# Shaping a minibinder against Pcc1

The binder covers an exposed β-strand and the neighbouring helical face of Pcc1, a transcription factor from Euryarchaeota. The strand offers backbone hydrogen bonds, while the helical face presents largely hydrophobic side chains. The 82-residue minibinder pairs its first strand with the former and lays its first helix across the latter.

Target sequence: MKDAHIEIVYIHEKAKDIERLLRIEEDSSPFYKTKSQIKTEGNILKIEIESEDIPALRGSFNTFMNWLMAIEEGMKL

Starting binder: MRIEVYLEINSPNGRFYVTIKAKDMTNPKTMKIFTRFIAKIIAKAAGGDDDEFFDDFNDDDDEFDIEEFAEEAGFEIDINVD

Backbone model:
Amino acid sequence: MKDAHIEIVYIHEKAKDIERLLRIEEDSSPFYKTKSQIKTEGNILKIEIESEDIPALRGSFNTFMNWLMAIEEGMKL
Amino acid sequence: MRIEVYLEINSPNGRFYVTIKAKDMTNPKTMKIFTRFIAKIIAKAAGGDDDEFFDDFNDDDDEFDIEEFAEEAGFEIDINVD
């Protein structure tokens, strides 16, 4: 039995705003066989993803990273 | 702006742990490459064999340049297997 964990640490001065946008996306897109948590501490955004299904873990990771890229594009100033 | 990814996979065969850090993520092209690189590492860990990655690659030129590109982009990579 495999147990996999990913922690994405994203350091940004607008980490709280990015967290809020990520939670909106997460609420509308349930993940298959993965558990995730989103936390912020100051400028540090942490996304933790846990799964026993490695393909599902990869899918969730890609989804969160795609969301981060889209949020960055929308906040580009 | 900075991103760090910590990957840990525990199995009966051992622990696979990878840390990837990138310091300059203002370029969306760099972010996309970073994401694809990590996704390929995760897929390799699921597959288990060291030769499968080469057989499935369509972009051999990107594979040959990955280490050089990673150094230019400022990626810091640390891979540990127990």
């Amino acid at each position: 039995m495999k147990d996999a964990h990913i922690e994405i640490v994203y350091i940004h001065e607008k980490a709280k705003d990015i967290e809020r946008l990520l939670r909106i996306e997460e609420d509308s897109s349930p993940f298959y066989k993965t558990k995730s948590q989103i936390k912020t501490e100051g400028n540090i955004l942490k996304i933790e993803i846990e799964s026993e299904d490695i393909p599902a873990l990869r899918g969730s990771f890609n989804t969160f990273m795609n969301w981060l890229m889209a949020i960055e594009e929308g906040m580009k100033l | 702006m900075r991103i760090e990814v910590y990957l840990e996979i525990n199995s009966p065969n051992g622990r696979f742990y990878v840390t990837i850090k990138a310091k300059d993520m203002t370029n969306p092209k760099t972010m996309k490459i970073f994401t694809r690189f990590i996704a390929k590492i995760i897929a390799k860990a699921a597959g288990g064999d060291d030769d499968e990655f080469f057989d499935d690659f369509n972009d051999d030129d990107d594979e040959f340049d990955i280490e050089e590109f990673a150094e230019e982009a400022g990626f810091e990579i640390d891979i540990n297997v127990d």

Every structure and binding outcome here is computed rather than measured. Each mutant is built from the running best, initially the starting binder, and compared with it. Residues belong to the binder unless marked as the target's.

## 1. Val5Leu

Is the Val5Leu mutant predicted to bind the target worse?

Result: Yes, worse. Val5, in the first strand, rests against target Phe61. With leucine, the binder cannot be placed reliably, suggesting that the longer side chain fits poorly or that the strand misses valine's β-branching.

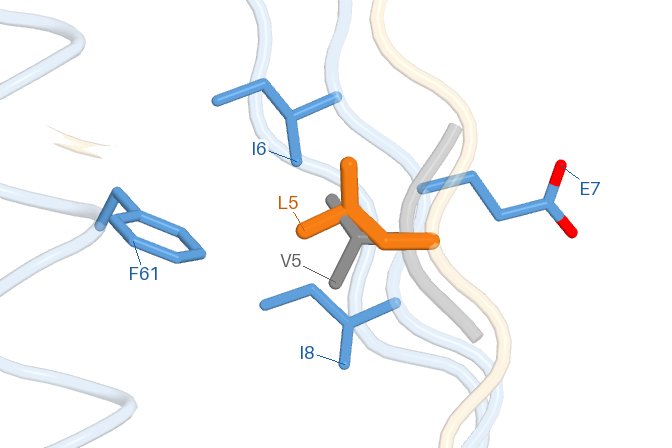
Val5Leu near target Ile6, Ile8 and Phe61, with the old side chain gray, the new one orange and target residues blue. These views use one predicted model apiece and draw its polar contacts as dashes; the description keeps to bonds found in a majority of the models.

## 2. Ile9Asn + Phe34Leu

Does Ile9Asn + Phe34Leu sacrifice binding strength?

Result: Yes, much of the predicted strength is sacrificed. Strand residue Ile9 originally meets target Ile54, and helix residue Phe34 meets target Met65. Making one polar and the other smaller leaves no dependable binding arrangement, though this pair alone cannot show which matters.

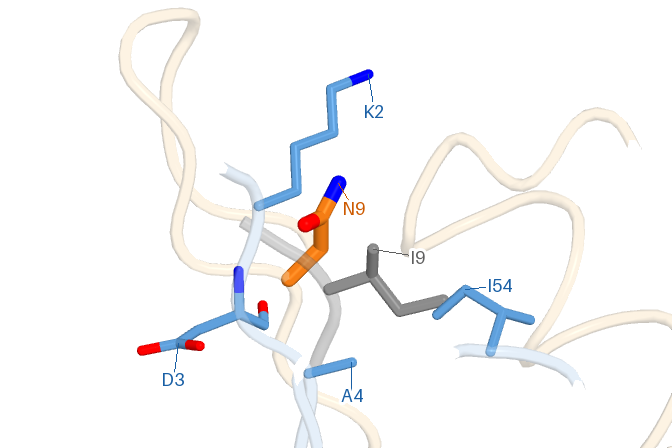
Ile9Asn near target Ala4 and Ile54.

## 3. Ile9Asn

In predicted binding, is Ile9Asn alone an improvement or a regression over the running best?

Result: A large regression. Even with Phe34 intact, the binder's placement becomes uncertain. Asparagine's polar amide is probably a poor substitute for a hydrocarbon beside target Ile54. Whether Phe34Leu also does harm remains unknown.

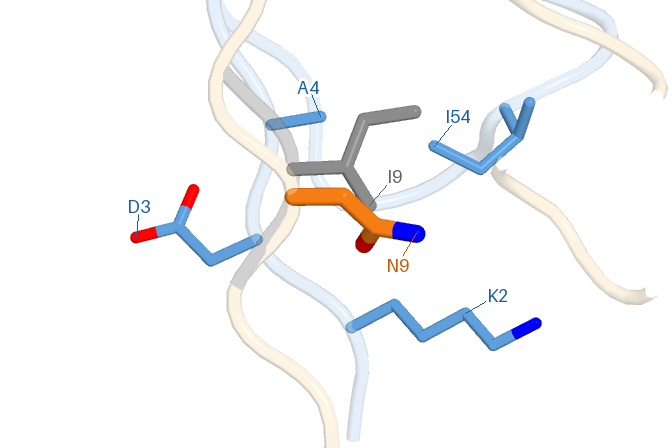
Ile9Asn with target Lys2, Asp3, Ala4 and Ile54.

## 4. Met1Asn + Glu8Thr

Is Met1Asn + Glu8Thr expected to bind the target worse?

Result: No, better. The terminal Met1 touches target Tyr10, His12 and Glu72, and asparagine keeps only the histidine contact. Position 8 retains its backbone hydrogen bond to target His5. Threonine's preference for strands may steady the pairing, but either change could supply the gain. Both are carried forward.

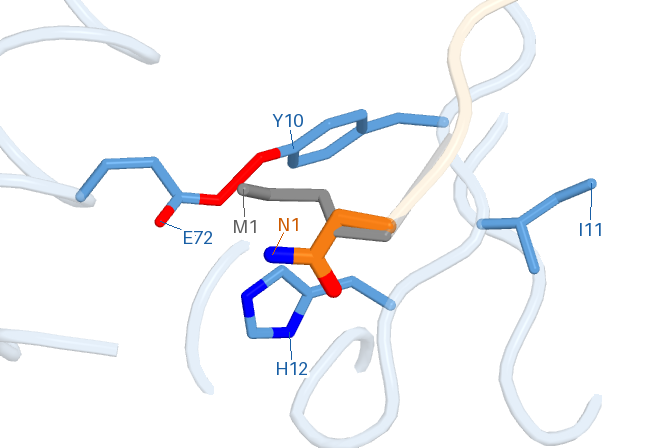
Met1Asn near target Tyr10, His12 and Glu72.

## 5. Glu4Pro + Ala39Pro

Does Glu4Pro + Ala39Pro sacrifice predicted binding strength?

Result: Yes, severely. Glu4 pairs with the backbone of target Val9, and Ala39, in the first helix, lies against target Arg58. The mutant yields no trustworthy complex. Proline lacks a backbone amide hydrogen and restricts the chain's shape, so it could disrupt strand, helix or both.

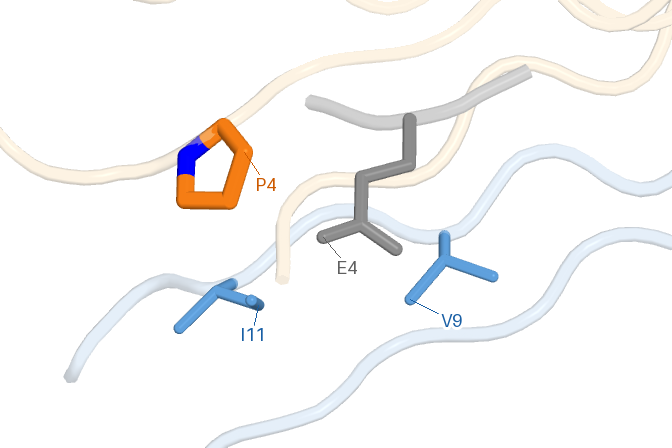
Glu4Pro near target Val9 and Ile11, with the mutant laid onto the earlier design's pose.

## 6. Asn10His

For binding, is Asn10His an improvement or a regression?

Result: A large predicted regression. Position 10, near the end of the first strand, keeps its backbone bond to target Asp3, while Met31 loses contact with target Met65. The bulkier ring may shift how the binder sits, but these modest differences do not explain so large a drop.

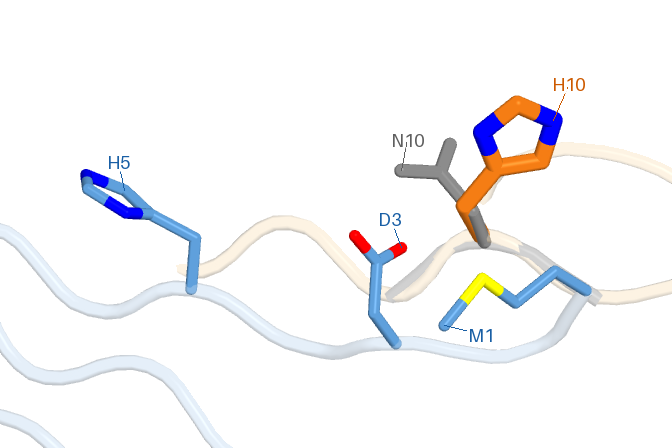
Asn10His near target Met1, Asp3 and His5.

## 7. Arg2Leu + Ile38Met

Should we expect Arg2Leu + Ile38Met to bind worse?

Result: Yes, the prediction is worse. Leu2 preserves arginine's backbone bond and packing with target Ile11, and helix position 38 still meets target Phe61. Elsewhere, Thr35 gains target Asn62, but Met31 loses target Tyr10 and Met65. The helix may settle less favorably, with neither change singled out.

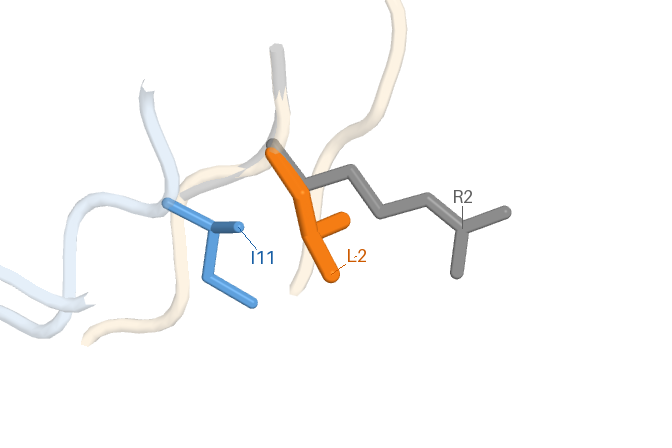
Arg2Leu beside target Ile11.

## 8. Tyr6Phe + Leu7Tyr

Does Tyr6Phe + Leu7Tyr give up binding strength?

Result: Yes, predicted strength falls sharply. Tyr6 pairs with target Glu7 and leans on target Val9, while Leu7 contacts target Ile6. The mutant has no well-defined placement. A large, polar-tipped ring at position 7 may crowd the strand junction, although losing the hydroxyl at position 6 could contribute.

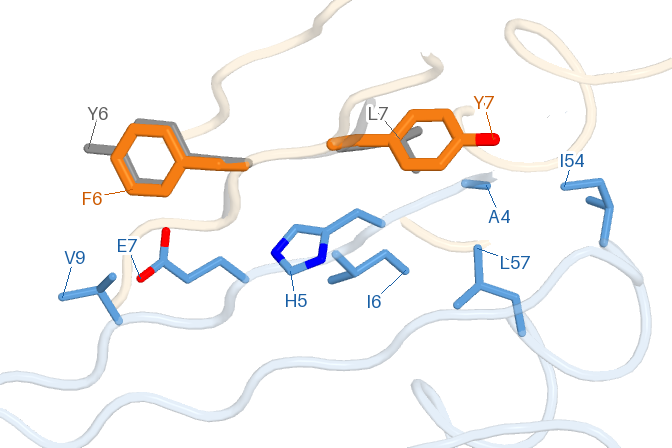
Tyr6Phe + Leu7Tyr near target Ile6, Glu7, Val9 and Leu57.

## 9. Glu4Tyr + Asn10Leu

Is Glu4Tyr + Asn10Leu an improvement or a regression in modelled binding?

Result: A large regression. Glu4 and Asn10 form backbone bonds with target Val9 and Asp3, respectively. Both replacements could in principle do the same, yet no reliable complex emerges. Side-chain identity apparently matters at one or both of these pairing positions.

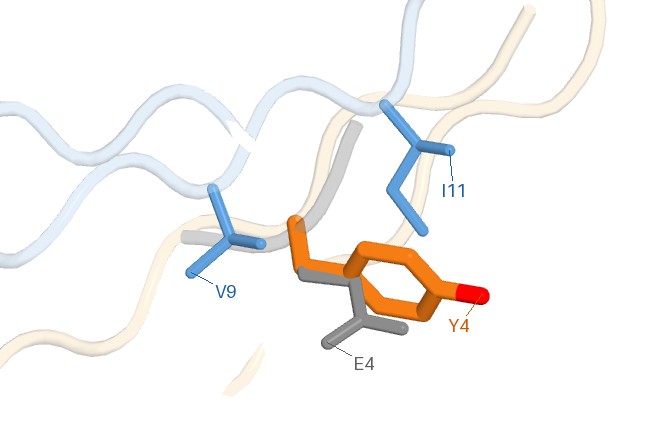
Glu4Tyr near target Val9 and Ile11.

## 10. Glu4Asp + Ala46Val

Is Glu4Asp + Ala46Val predicted to bind worse?

Result: Yes, worse. Position 4 still pairs with target Val9, and helix position 46 still touches target Ile54. Tyr6 gains packing with target Glu7, while Met31 loses target Tyr10. Aspartate is a poor strand former and valine suits helices less than alanine, so either could weaken the local structure.

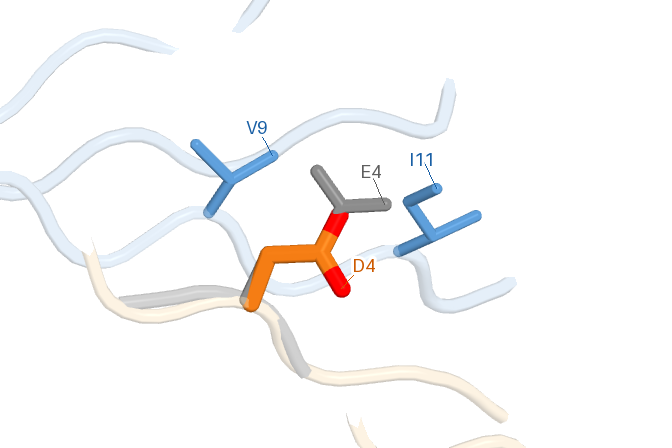
Glu4Asp near target Val9 and Ile11.

## 11. Asp56Phe

Does Asp56Phe sacrifice binding strength?

Result: No, predicted strength improves. Position 56, in the second helix, makes no lasting target contact before or after. However, Asp50 gains a salt bridge to target Lys2. The benefit is presumably indirect: replacing a charge in this very acidic stretch may stabilize or reposition the helix. Phe56 is carried forward.

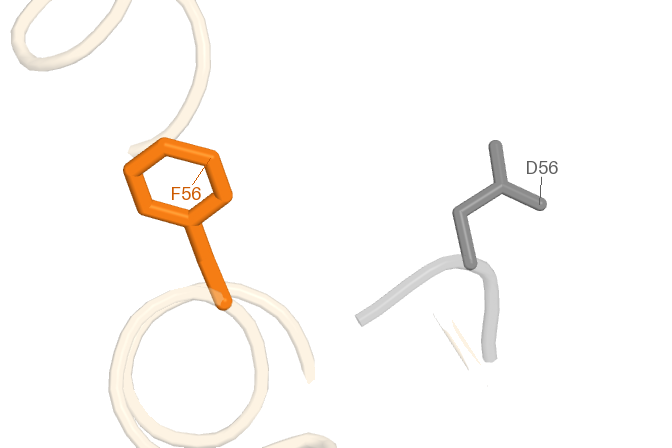
Asp56Phe, with the old binder laid onto the new pose and no target residue close enough to draw.

## 12. Asn10Ile + Ala39Ile

Against the running best, is Asn10Ile + Ala39Ile an improvement or a regression?

Result: A large regression in predicted binding. Asn10 now hydrogen-bonds to target Asp3 in addition to their backbone pairing, and Ala39 grazes target Arg58, Phe61 and Asn62. The mutant's position is unresolved. Isoleucine removes the polar amide at 10 and may crowd the helix interface at 39.

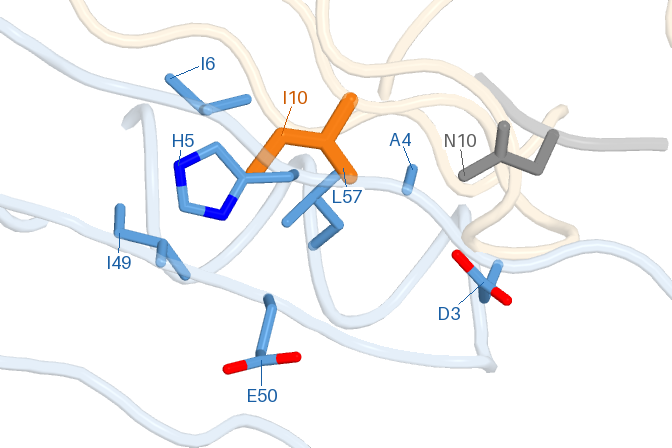
Asn10Ile near target Asp3, Ala4 and His5, with the mutant laid onto the earlier design's pose.

## 13. Glu4Arg + Lys32Leu

Is Glu4Arg + Lys32Leu expected to bind worse?

Result: Yes, far worse. Position 4 keeps its backbone bond to target Val9. In the first helix, Leu32 settles against target Met69, which lysine only brushes, and Tyr6 adds packing with target Glu7. These contacts do not explain the loss, which might arise within the binder's own fold.

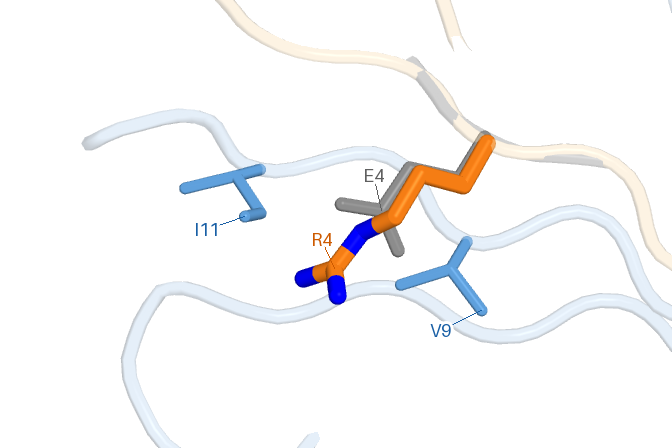
Glu4Arg near target Val9 and Ile11.

## 14. Tyr6His + Lys32Asp

Does Tyr6His + Lys32Asp cost binding strength?

Result: No, predicted strength is roughly preserved. His6 maintains the backbone bond to target Glu7, while its packing moves from target Val9 to that glutamate. Asp32, like lysine, only skims target Met69, which may be why charge reversal is tolerated. Neither change is kept.

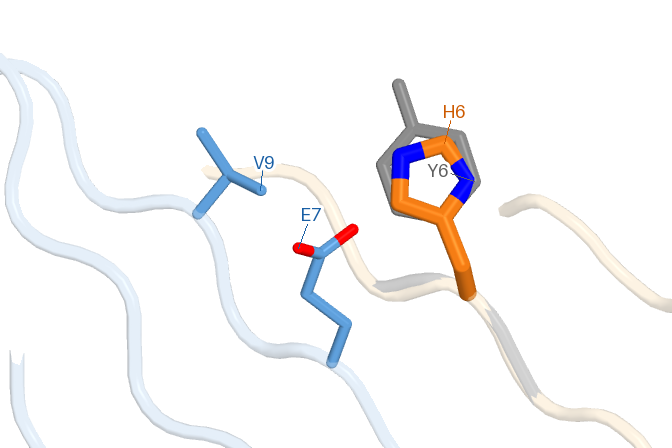
Tyr6His near target Glu7 and Val9.

## 15. Asn10Lys

In computed binding, is Asn10Lys an improvement or a regression?

Result: A large regression. Lysine might seem a natural partner for target Asp3, but it exchanges asparagine's hydrogen bonding, backbone pairing included, for a glancing contact. The bridge from Asp50 to target Lys2 also disappears. A short amide's geometry seems more valuable here than an opposite charge.

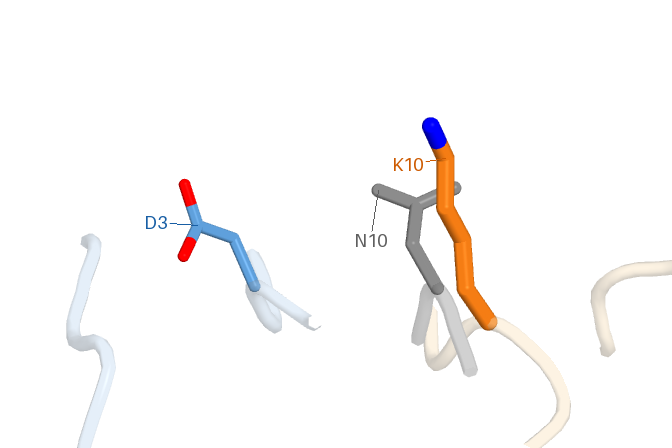
Asn10Lys beside target Asp3.

## 16. Met31Leu + Ile38Val

Is Met31Leu + Ile38Val predicted to bind the target worse?

Result: No, better. In the first helix, Met31 contacts target Tyr10, Met65 and Met69, whereas leucine contacts target Met65, Leu68 and Met69. Position 38 stays against target Phe61, although Val5 loses that contact. More compact hydrophobic side chains may seat the helix better, but their separate contributions are unknown. Both join the running best.

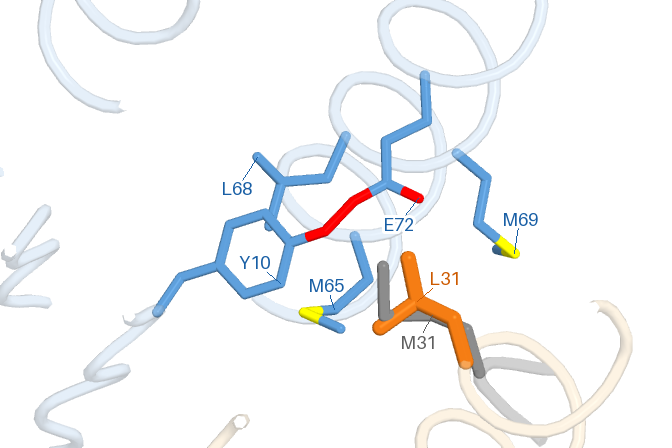
Met31Leu among target Tyr10, Met65, Leu68 and Met69.

## 17. Ala46Asp

Does Ala46Asp sacrifice binding strength?

Result: No, predicted strength stays about the same. Like alanine, aspartate rests against target Ile54 and Pro55. Asn10 loses its additional hydrogen bond to target Asp3, and target Lys2 loses both its Ser11 contact and its Asp50 salt bridge. Those interactions therefore appear dispensable in this setting. The running best keeps Ala46.

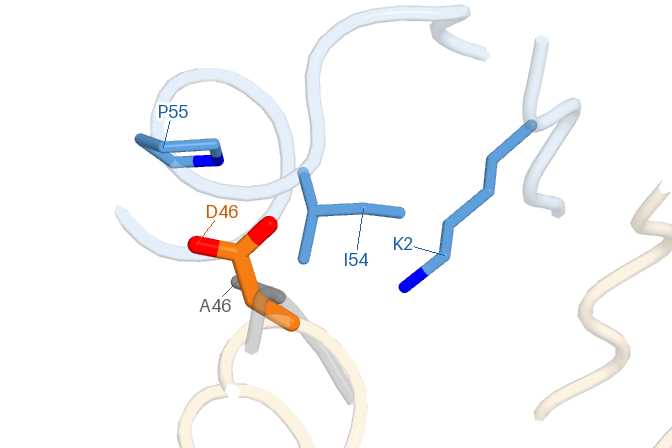
Ala46Asp near target Lys2, Ile54 and Pro55.

## 18. Glu4Ser + Pro28Val

Is Glu4Ser + Pro28Val an improvement or a regression in binding?

Result: A predicted regression. Ser4 retains the backbone bond to target Val9. Loop residue Pro28 has no stable target contact, whereas valine reaches target Met69 and Glu73. Tyr6 gains packing with target Glu7, but Asn1 loses a hydrogen bond to target His12. That loss, or a loop loosened without proline, might outweigh the added contacts.

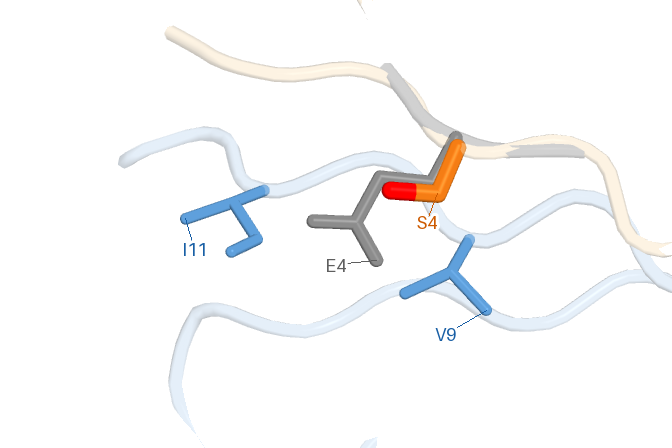
Glu4Ser near target Val9 and Ile11.

## 19. Ile41Ala + Ala46Asp

Is Ile41Ala + Ala46Asp expected to bind worse?

Result: Yes, far worse. Helix position 41 has no persistent target contact in either form. Asp46 keeps target Ile54, loses target Pro55 and gains a hydrogen bond and salt bridge with target Lys2. Ile9 and Thr35 add packing, while Asp50's salt bridge and Asn10's additional hydrogen bond vanish.

Since Ala46Asp alone is about neutral, the loss points to Ile41Ala, by itself or in combination. Isoleucine may fill space in the binder's core that alanine leaves empty.

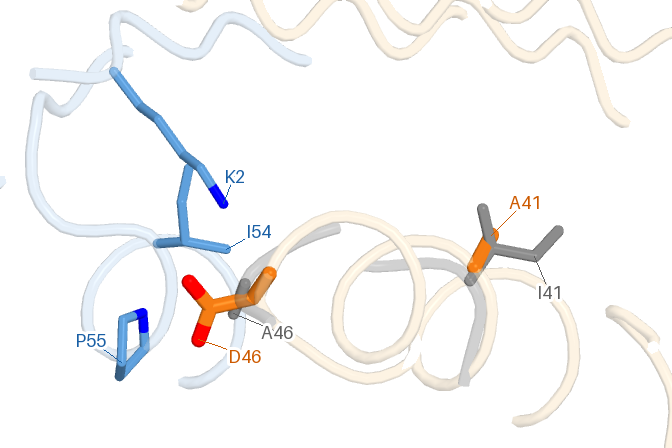
Ile41Ala + Ala46Asp, shown with target Lys2, Ile54 and Pro55.

## What this target wants from a binder

The overall best is mutant 16, carrying Met1Asn + Glu8Thr + Met31Leu + Ile38Val + Asp56Phe. It is predicted to bind far better than the start, and its interface is modelled with confidence.

Final binder: NRIEVYLTINSPNGRFYVTIKAKDMTNPKTLKIFTRFVAKIIAKAAGGDDDEFFDFFNDDDDEFDIEEFAEEAGFEIDINVD

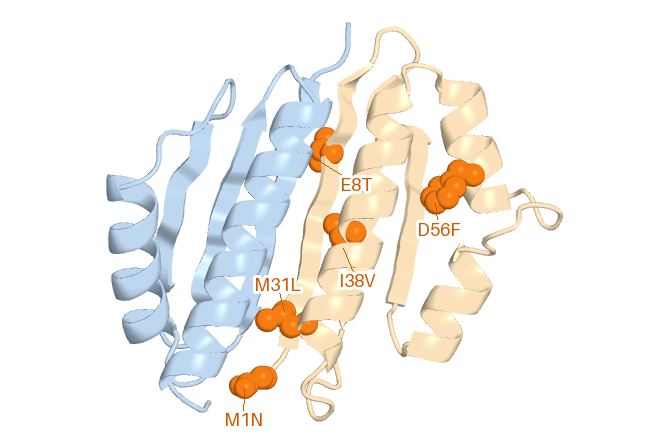
The whole final complex, with the target pale blue, the binder pale orange and side chains that differ from the start as orange spheres.

The predictions favor an unbroken paired strand, with binder positions 2, 4, 6, 8 and 10 bonding to the backbones of target Ile11, Val9, Glu7, His5 and Asp3. Between them, hydrophobic Ile3 meets target Ile8, Tyr10 and Met65, and compact Val5 meets target Ile6. Isoleucine is favored over asparagine at 9, and asparagine over histidine or lysine at 10. Glu4 is prudent to keep: every mutant replacing it fares worse, although each carries a second change.

Along the helix, the predictions favor moderately sized hydrophobic side chains: Leu31 against target Met65, Leu68 and Met69, and Val38 and Ile42 against target Phe61. Small alanines at 39, 43 and 46 complete this face, with aspartate tolerated at 46. Away from direct contact, Ile41 and Phe56 are preferred, probably because they support the fold.

The predictions argue against lengthening Val5, making position 9 polar or replacing Asn10. Paired changes also caution against prolines within the binding strand or helix, and extra bulk at 7 or 39. Added contacts alone are a poor guide, since several mutants gain them while losing predicted binding strength.